Side-chain changes in a minibinder for ribosomal RNA small subunit methyltransferase G

The target, from Actinomycetota, is this methyltransferase or possibly one domain of it: MKPLLKQYVAAVRGGPHGLFSRGDLERLDAHALDGAAGADALAERGVRSLVDIGSGGGVPGLPLAIEMPHAHVHLVESQGWKCEFLLACARALDLDSRVTVHQSRAEEAVAVIGRESLDAGVARAVAAPAIVAEYLSPFVRVGGTLLMWSTSAQAADLDPDPGRRRLGLGDVEVIAVESPLRDSAVLIAWPKIAPCDEAIPRRNGVAARKPLK

The starting binder has 93 residues: GIDPDNVKQFAVFPDQKDASKAVVFLFYVEDGRWKAAEKSVPVPGLQEDDQLSAGQSPDDKSKAVLTVKKPDGSEQKIEIPIADFKISDWKIN

The predicted pose of the binder on its target:
């Protein structure tokens, strides 16, 4: 594990209570490596800007910022104390010139960051992939990508559905990755091939309650 | 100044610019908003494998305590007056 990624793990371990569950704290190295596992897929796609929604303690966003020194990373987190920790962590790791923290819900952050202005949107363990795609797509430019941490079972269960068309997304690519957390780890890559419907993002909470069909 | 009664959480990082120091952050609430403050702290004998944590002193709320735990289980404790912390000047968007 790279020295800077070890320092990120130490920062989380010595950080505020409530960033990670008790069980996740025992496996922080594995969580950091799991987050970093997306870096090659993003770099191969030429990604130089990305948003991480529901950043929490900073996975995958901070591991990606460490692994992708030429990328600017936007962290979206709604809880103020977590935002303060994310900034403290970025400063302590000398990443604060390339990491921007937004205290916001994902739906509201689109207007602040800029609609369809980024190369990529990423998320891990936030919600089902179809719901996460609705959160991410309005951030991502045509020609960019969504990237989601998932399992092969969850990826196989994705509906090739009409909601994808409203989000401007092409065919899903499933990328097998090695993860210390689990067997059968995958990344779900969704190419952004057209503009997202202007009605997206919907009002706060609607994506989760009434997923696009 | 920071009101010690409003300090809620801590974080500790190795200092990237000086391996003999740690940077301690505290997080507090003022006027309904979360804020951070920091202090760079010399740590005699600090090693890469040491575990760092911080908390408010149970005996004196006006002080933070940095705990350095060695791999052999021994501990060093360093007290830092909360008044010595500098309020962080960054912006959250």
């Amino acid at each position: 594990m790279k020295p800077l990624l070890k320092q990120y793990v130490a920062a989380v371990r010595g950080g505020p209570h409530g960033l990670f569950s008790r069980g996740d704290l025992e496996r922080l190295d594995a969580h950091a490596l799991d987050g970093a596992a997306g870096a090659d897929a993003l770099a191969e796609r030429g990604v130089r800007s990305l948003v991480d929604i529901g950043s929490g303690g900073g996975v995958p966003g901070l591991p990606l910022a460490i692994e992708m020194p030429h990328a600017h990373v936007h962290l979206v987190e709604s809880q103020g104390w977590k935002c303060e920790f994310l900034l403290a962590c970025a400063r302590a790791l000398d990443l604060d010139s390339r990491v921007t923290v937004h205290q916001s819900r994902a739906e509201e952050a689109v207007a602040v960051i800029g609609r369809e202005s980024l190369d990529a949107g990423v998320a891990r363990a936030v919600a089902a992939p179809a719901i996460v795609a609705e959160y991410l797509s309005p951030f991502v430019r045509v020609g960019g990508t969504l990237l989601m941490w998932s399992t092969s079972a969850q990826a196989a269960d994705l509906d090739p559905d009409p909601g994808r068309r409203r989000l401007g997304l092409g065919d899903v690519e499933v990328i097998a990755v090695e993860s210390p957390l689990r067997d059968s780890a995958v990344l779900i890559a969704w190419p952004k091939i057209a503009p997202c419907d202007e009605a997206i993002p919907r009002r706060n909470g609607v994506a989760a309650r009434k997923p696009l069909k | 100044g920071i009101d010690p009664d409003n300090v809620k959480q801590f974080a500790v990082f190795p200092d990237q610019k000086d391996a003999s120091k740690a940077v301690v952050f505290l997080f507090y609430v003022e006027d309904g908003r979360w804020k951070a403050a920091e202090k760079s702290v010399p740590v005699p004998g600090l090693q890469e494998d040491d575990q760092l944590s911080a908390g408010q002193s149970p005996d004196d709320k006006s002080k933070a305590v940095l705990t350095v735990k060695k791999p052999d289980g021994s501990e060093q404790k360093i007290e830092i007056p909360i008044a010595d912390f500098k309020i962080s000047d960054w912006k959250i968007n």

The site centres on a target helix running from Gly80 to Leu93, flanked by an N-terminal helix and loop and by a strand around Val101. The binder meets it with three strands and nearby loops. Nothing here is measured in a laboratory: all structures and effects on binding are computed. Each round makes one change to the best binder so far, called the incumbent.

Q: Binder Phe13, on the first strand, rests against target Ala11, Phe85, Ala88, Cys89 and Ala92. How does binding shift, if at all, with F13E?

A: It is predicted to shift sharply downward, and Phe13 stays. The variant cannot be placed reliably on the target. Glutamate probably pays heavily for burying a charge in this nonpolar patch.

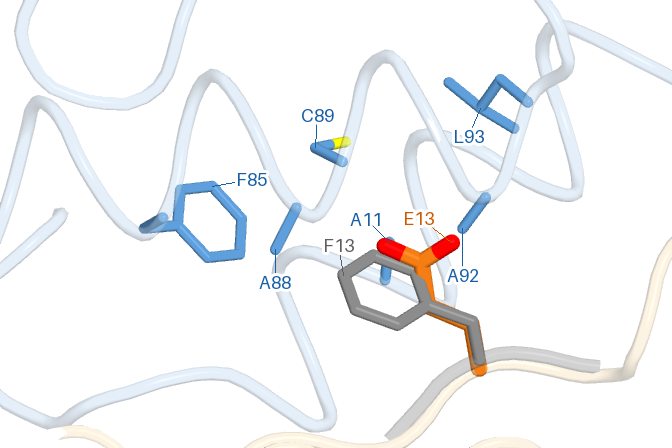
F13E is laid onto the earlier design's pose, with the old side chain gray, the new one orange and target residues, including Phe85, Cys89 and Ala92, blue. These views use one predicted model apiece and draw its polar contacts as dashes; the text counts only contacts that most of the models share.

Q: Binder Gln9, on the first strand, touches target Pro16 and Trp81 and hydrogen-bonds to the His17 backbone. Does Q9T tend to improve or spoil binding?

A: In the prediction it seems to do neither, so Gln9 stays. Threonine keeps only the Pro16 contact, while binder Pro14 meets target Gln7. The lost contacts may be minor, or offset by the new one.

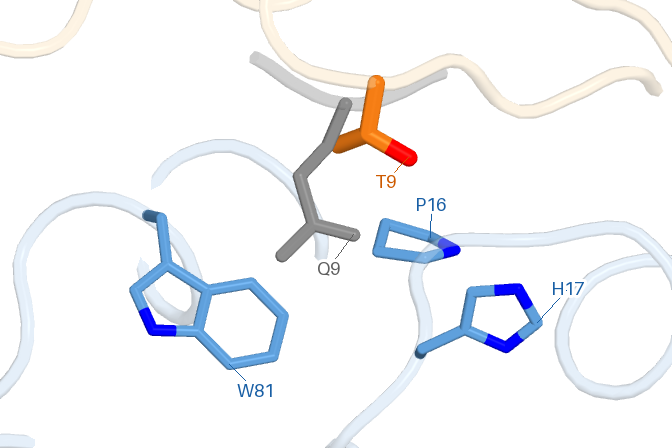
Q9T is shown with target Pro16, His17 and Trp81.

Q: Binder Gln16, in a loop, hydrogen-bonds to target Gln7 and touches Leu93. Does the Q16R variant lose affinity?

A: No, it gains predicted affinity and becomes the incumbent. Arginine gives up the hydrogen bond but lies against target Leu4, Leu93 and Asp94, forming a salt bridge with the aspartate. A long chain with a positive tip plausibly suits leucines beside an acid.

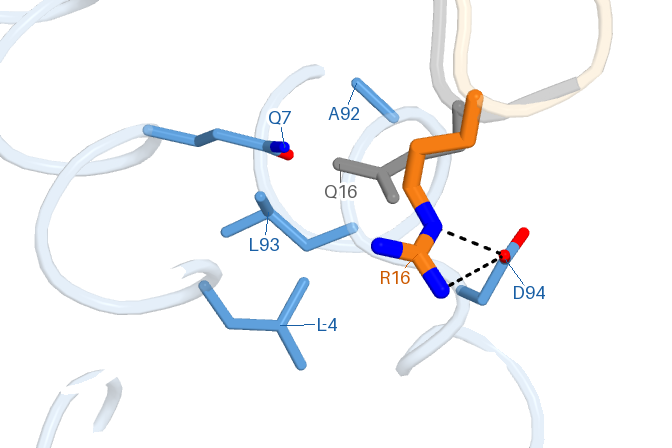
Q16R is shown with target Leu4, Gln7, Leu93 and Asp94.

Q: Binder Leu46, in a loop, has no lasting contact with the target. Does L46K compromise binding relative to the incumbent?

A: Yes, it compromises modelled binding and is dropped. Lysine makes no lasting contact either, and binder Ile92 loses touch with target His102. The contacts offer no direct explanation.

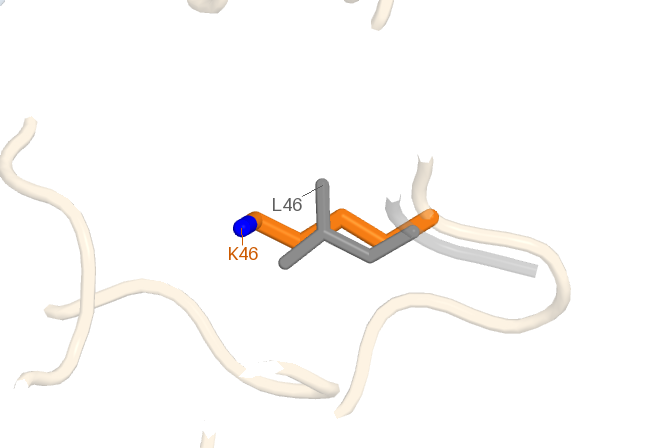
L46K is shown with no target residue near enough to draw.

Q: Binder Trp90, in the C-terminal loop, hydrogen-bonds to target Glu84 and covers Leu87, Ala88 and Arg91. Which way, if either, does W90R move binding?

A: Predicted binding moves downward, so Trp90 stays. Arginine forms a salt bridge with Glu84 but loses the ring's packing. Although binder Phe13 gains contact with target Phe85, the exchange apparently cannot replace a broad aromatic surface.

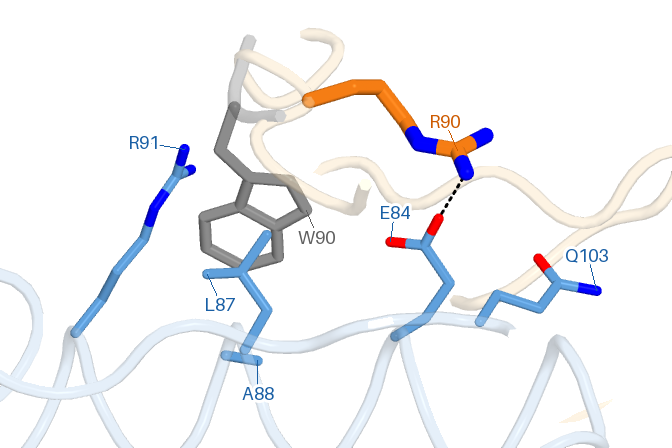
W90R is shown with target Glu84, Leu87, Ala88 and Arg91.

Q: The binder's terminal Asn93 makes backbone hydrogen bonds with target Val101 and Gln103 and touches His102. Does N93L improve binding or spoil it?

A: It is expected to spoil it, and Asn93 stays. Leucine retains those interactions and adds target Thr100, so the contacts do not explain the decline. A polar side chain may simply suit the chain end better.

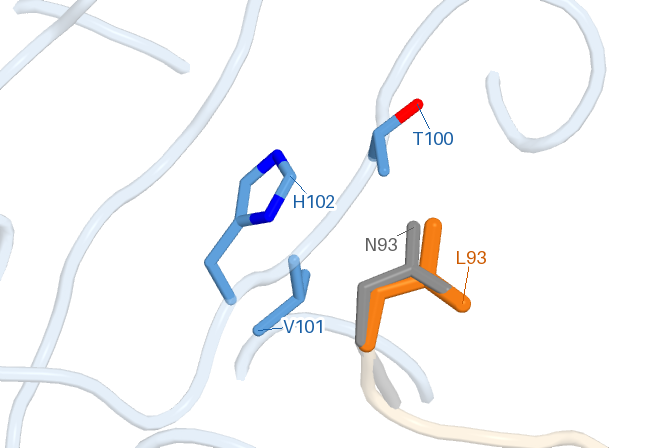
N93L is shown with target Thr100, Val101 and His102.

Q: Binder Phe25, on the second strand, sits against target Ala88. Does F25K cost affinity?

A: Yes, much predicted affinity is lost, and the change is discarded. Lysine still reaches Ala88, but contacts rearrange elsewhere. Binder Ala11 leaves target Phe85, and binder Arg16 stops packing against target Leu93 and Asp94. Gains, including hydrogen bonds to the backbone of target Gly14 and Arg91, do not compensate. A charge here probably unsettles the nonpolar centre of the interface.

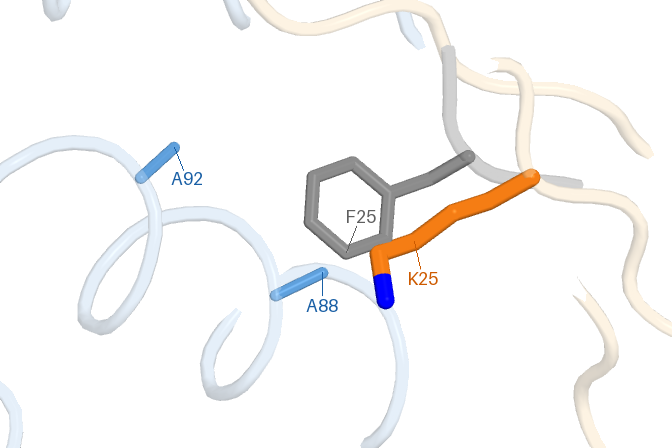
F25K is shown with target Ala88 and Ala92.

Q: Binder Phe27, on the same strand, contacts target Glu84, Phe85 and Ala88. Does F27Y compromise binding?

A: Yes, severely in the prediction, so Phe27 stays. No dependable bound arrangement emerges. Tyrosine adds only a hydroxyl, which suggests that this spot lacks either room or a hydrogen-bond partner for it.

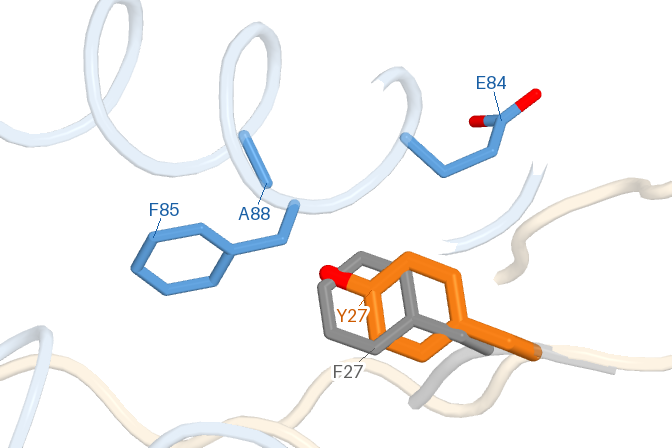
F27Y is shown with target Glu84, Phe85 and Ala88.

Q: Binder Val23, also on the second strand, makes no consistent target contact. Can you tell how binding shifts, if at all, with V23L?

A: Computed binding shifts upward, and V23L joins Q16R in the incumbent. Leucine reaches target Ala92, and binder Phe25 gains contact with target Arg91. The extra carbon likely closes a small gap against the helix.

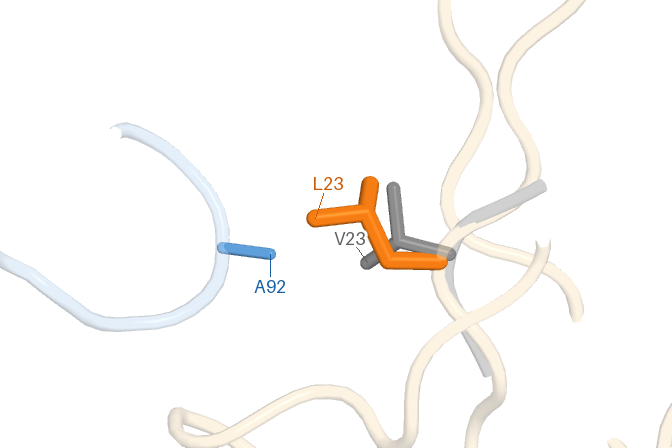
V23L is shown with target Ala92.

Q: Binder Trp34, on the third strand, lies against target Gly80 and Trp81. Does W34L tend to help or harm binding?

A: It is predicted to harm it greatly, and Trp34 stays. The variant's position on the target becomes uncertain. Leucine is probably too small to cover the surface beside the glycine as a flat indole ring does.

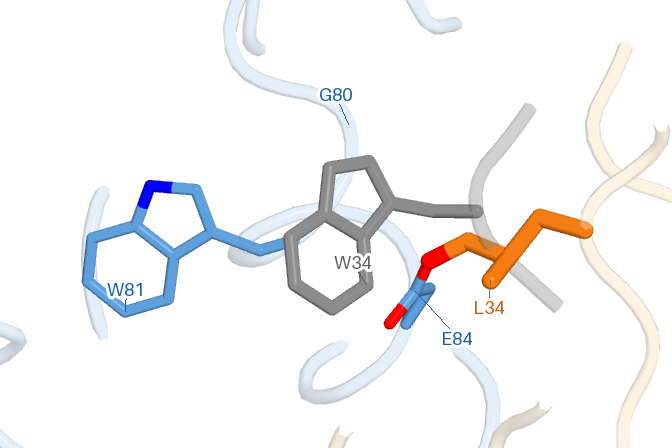
W34L is shown with target Gly80, Trp81 and Glu84.

Q: Binder Lys35, next along that strand, only grazes target Glu84. Does the K35S variant lose affinity?

A: No, predicted affinity is roughly preserved, and the incumbent stands. Serine's contact with Glu84 is also marginal, suggesting that lysine supplies no important salt bridge.

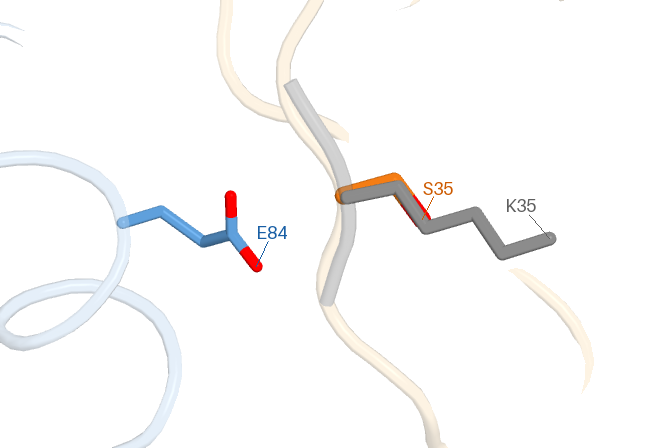
K35S is shown with target Glu84.

Q: Binder Lys91, in the C-terminal loop, just brushes target Leu87. Does K91I weaken binding relative to the incumbent?

A: No, it about matches it in the model and is not adopted. Isoleucine scarcely reaches Leu87 either, so its nonpolar surface probably goes unused.

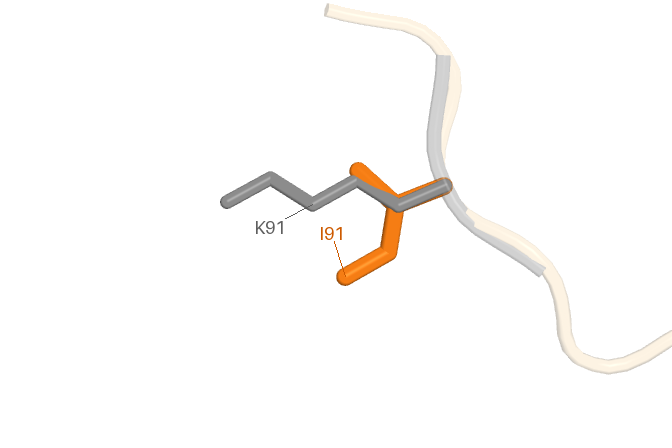
K91I is shown with no target residue near enough to draw.

Q: Binder Arg16 touches target Leu4 and Leu93 and pairs with Asp94. How, if at all, does R16A shift binding?

A: Modelled binding shifts far downward, so Arg16 stays. Alanine merely skims target Ala92, and binder Phe25 loses target Arg91. Both reach and charge plausibly matter, though this round removes them together and cannot separate them.

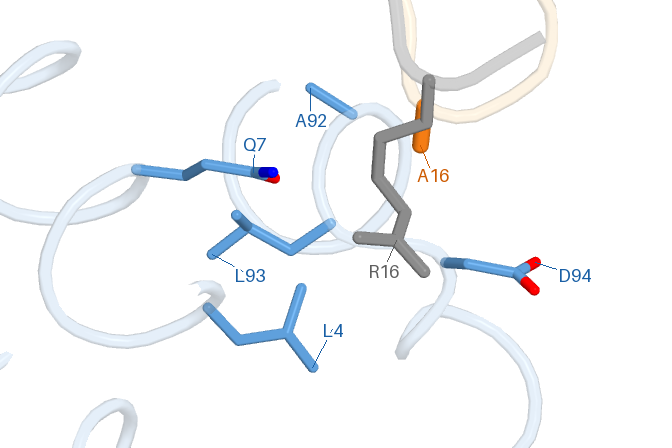
R16A is shown with target Leu4, Ala92, Leu93 and Asp94.

Q: In the incumbent, Phe13 contacts target Ala11, Ala88, Cys89 and Ala92. Would F13W improve or spoil binding?

A: It is predicted to do neither, and Phe13 remains. Tryptophan keeps those partners and adds target Phe85. Neighbouring binder residues gain contacts with target Gln7, Gly14 and Gly15, while binder Ala11, Leu23 and Phe25 each give up a partner. The patch seems to accept a larger aromatic, with gains and losses cancelling.

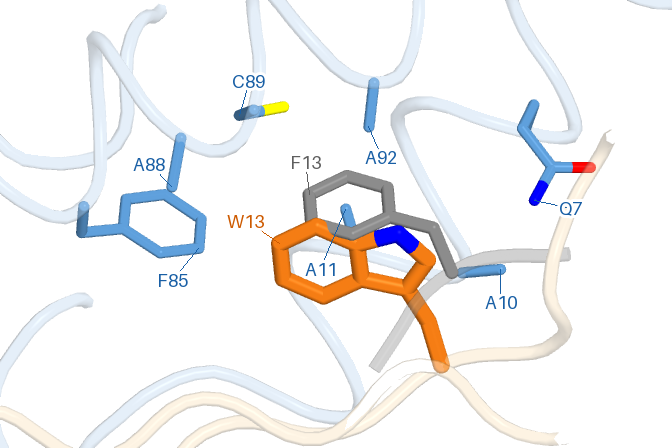
F13W is shown with target Ala11, Phe85, Ala88, Cys89 and Ala92.

Q: The binder's own Ala11, on the first strand, touches target Phe85. Is affinity lost with A11L?

A: No, computed affinity rises, and A11L enters the incumbent. Leucine keeps Phe85 and adds target Ala11 and Pro16. Binder Gln9 and Phe27 pick up target Trp81, and binder Phe25 picks up target Ala92, although binder Phe13 loses target Ala88. Leucine probably fills spare room and helps seat the sheet.

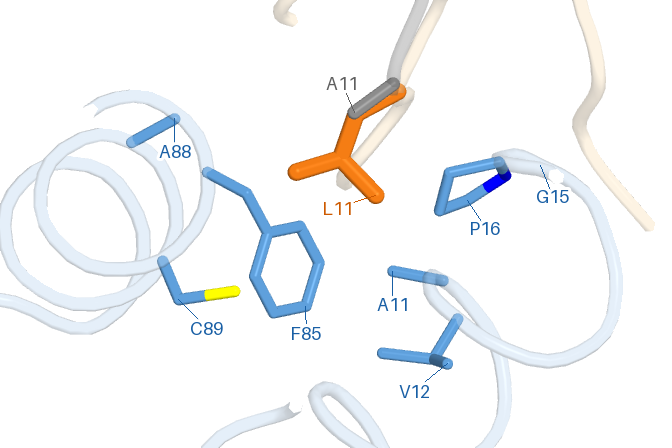
A11L is shown with target Ala11, Pro16 and Phe85.

Q: Binder Lys35 has only its glancing contact with target Glu84. Does K35N compromise binding?

A: No, predicted binding is about level with the incumbent's, and Lys35 stays. Asparagine hardly meets Glu84, which, as with serine, suggests a peripheral position.

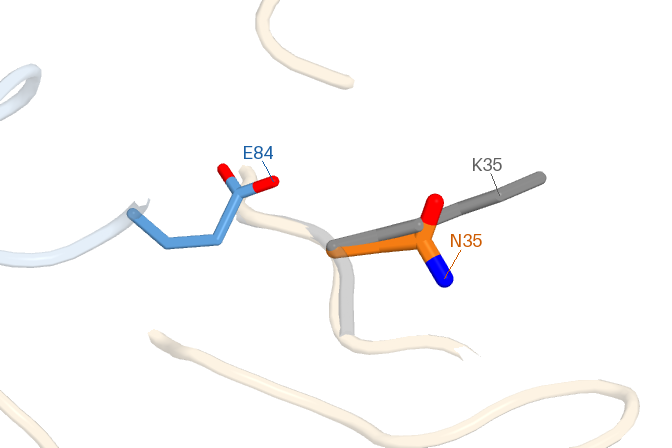
K35N is shown with target Glu84.

Q: K35E reverses the charge of that same binder lysine at the fringe of target Glu84. Does binding shift, and which way?

A: It doesn't shift appreciably in the prediction, so the incumbent stands. Two negative charges now sit close together, but perhaps solvent screens them or the side chains can turn apart.

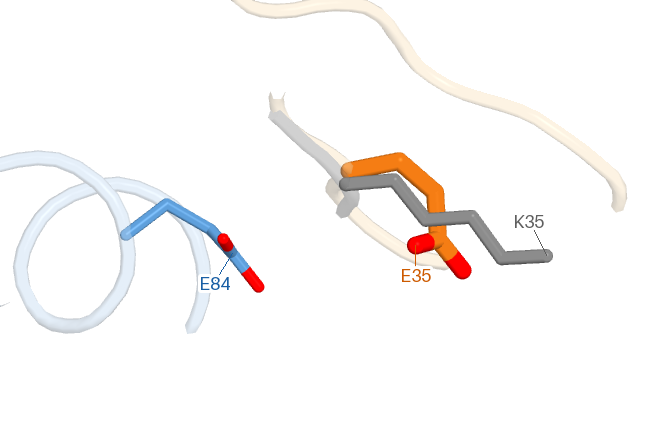
K35E is shown with target Glu84.

Q: Binder Leu23 rests on target Ala92. Does L23A tend to improve or spoil binding?

A: It spoils predicted binding badly, and Leu23 stays. No trustworthy complex is obtained. Alanine, valine and leucine fare progressively better here, consistent with a need for nonpolar reach, though support for the binder's own fold may also matter.

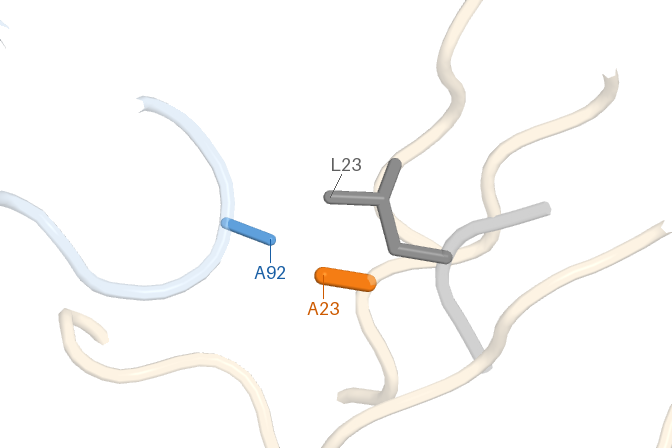
L23A is shown with target Ala92.

The best design carries A11L, Q16R and V23L. It has a confidently modelled interface and is predicted to bind far better than the start.

Its sequence is: GIDPDNVKQFLVFPDRKDASKALVFLFYVEDGRWKAAEKSVPVPGLQEDDQLSAGQSPDDKSKAVLTVKKPDGSEQKIEIPIADFKISDWKIN

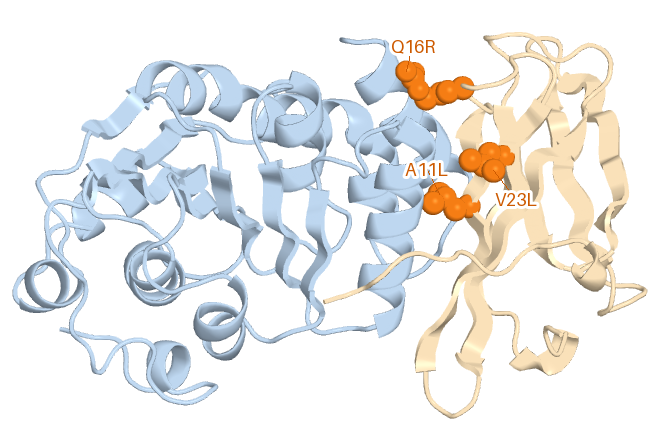
The final complex shows the target in pale blue, the binder in pale orange and the side chains that differ from the start as orange spheres.

The predictions favor a binder that lays a broad nonpolar face along the target's Gly80 to Leu93 helix. On the binder, that means phenylalanine or tryptophan at 13, phenylalanine at 25 and 27, tryptophan at 34 and 90, and leucine at 11 and 23, where smaller side chains seem to leave space unfilled.

At the rim, they favor binder Arg16 beside target Asp94, and asparagine over leucine at binder position 93, whose backbone pairs with the target strand. Binder Glu38 and Asp89 form salt bridges with target Arg91, and binder Ile92 nestles against target Cys83 and Leu87, but no round tests their worth. Binder positions 9, 35 and 91 tolerate the changes tried without benefiting.

The predictions disfavor charges at binder positions 13 and 25, a hydroxyl at 27, loss of the rings at 34 and 90, and trimming 16 or 23 to alanine. They also caution against lysine at 46, even though that position has no regular contact with the target.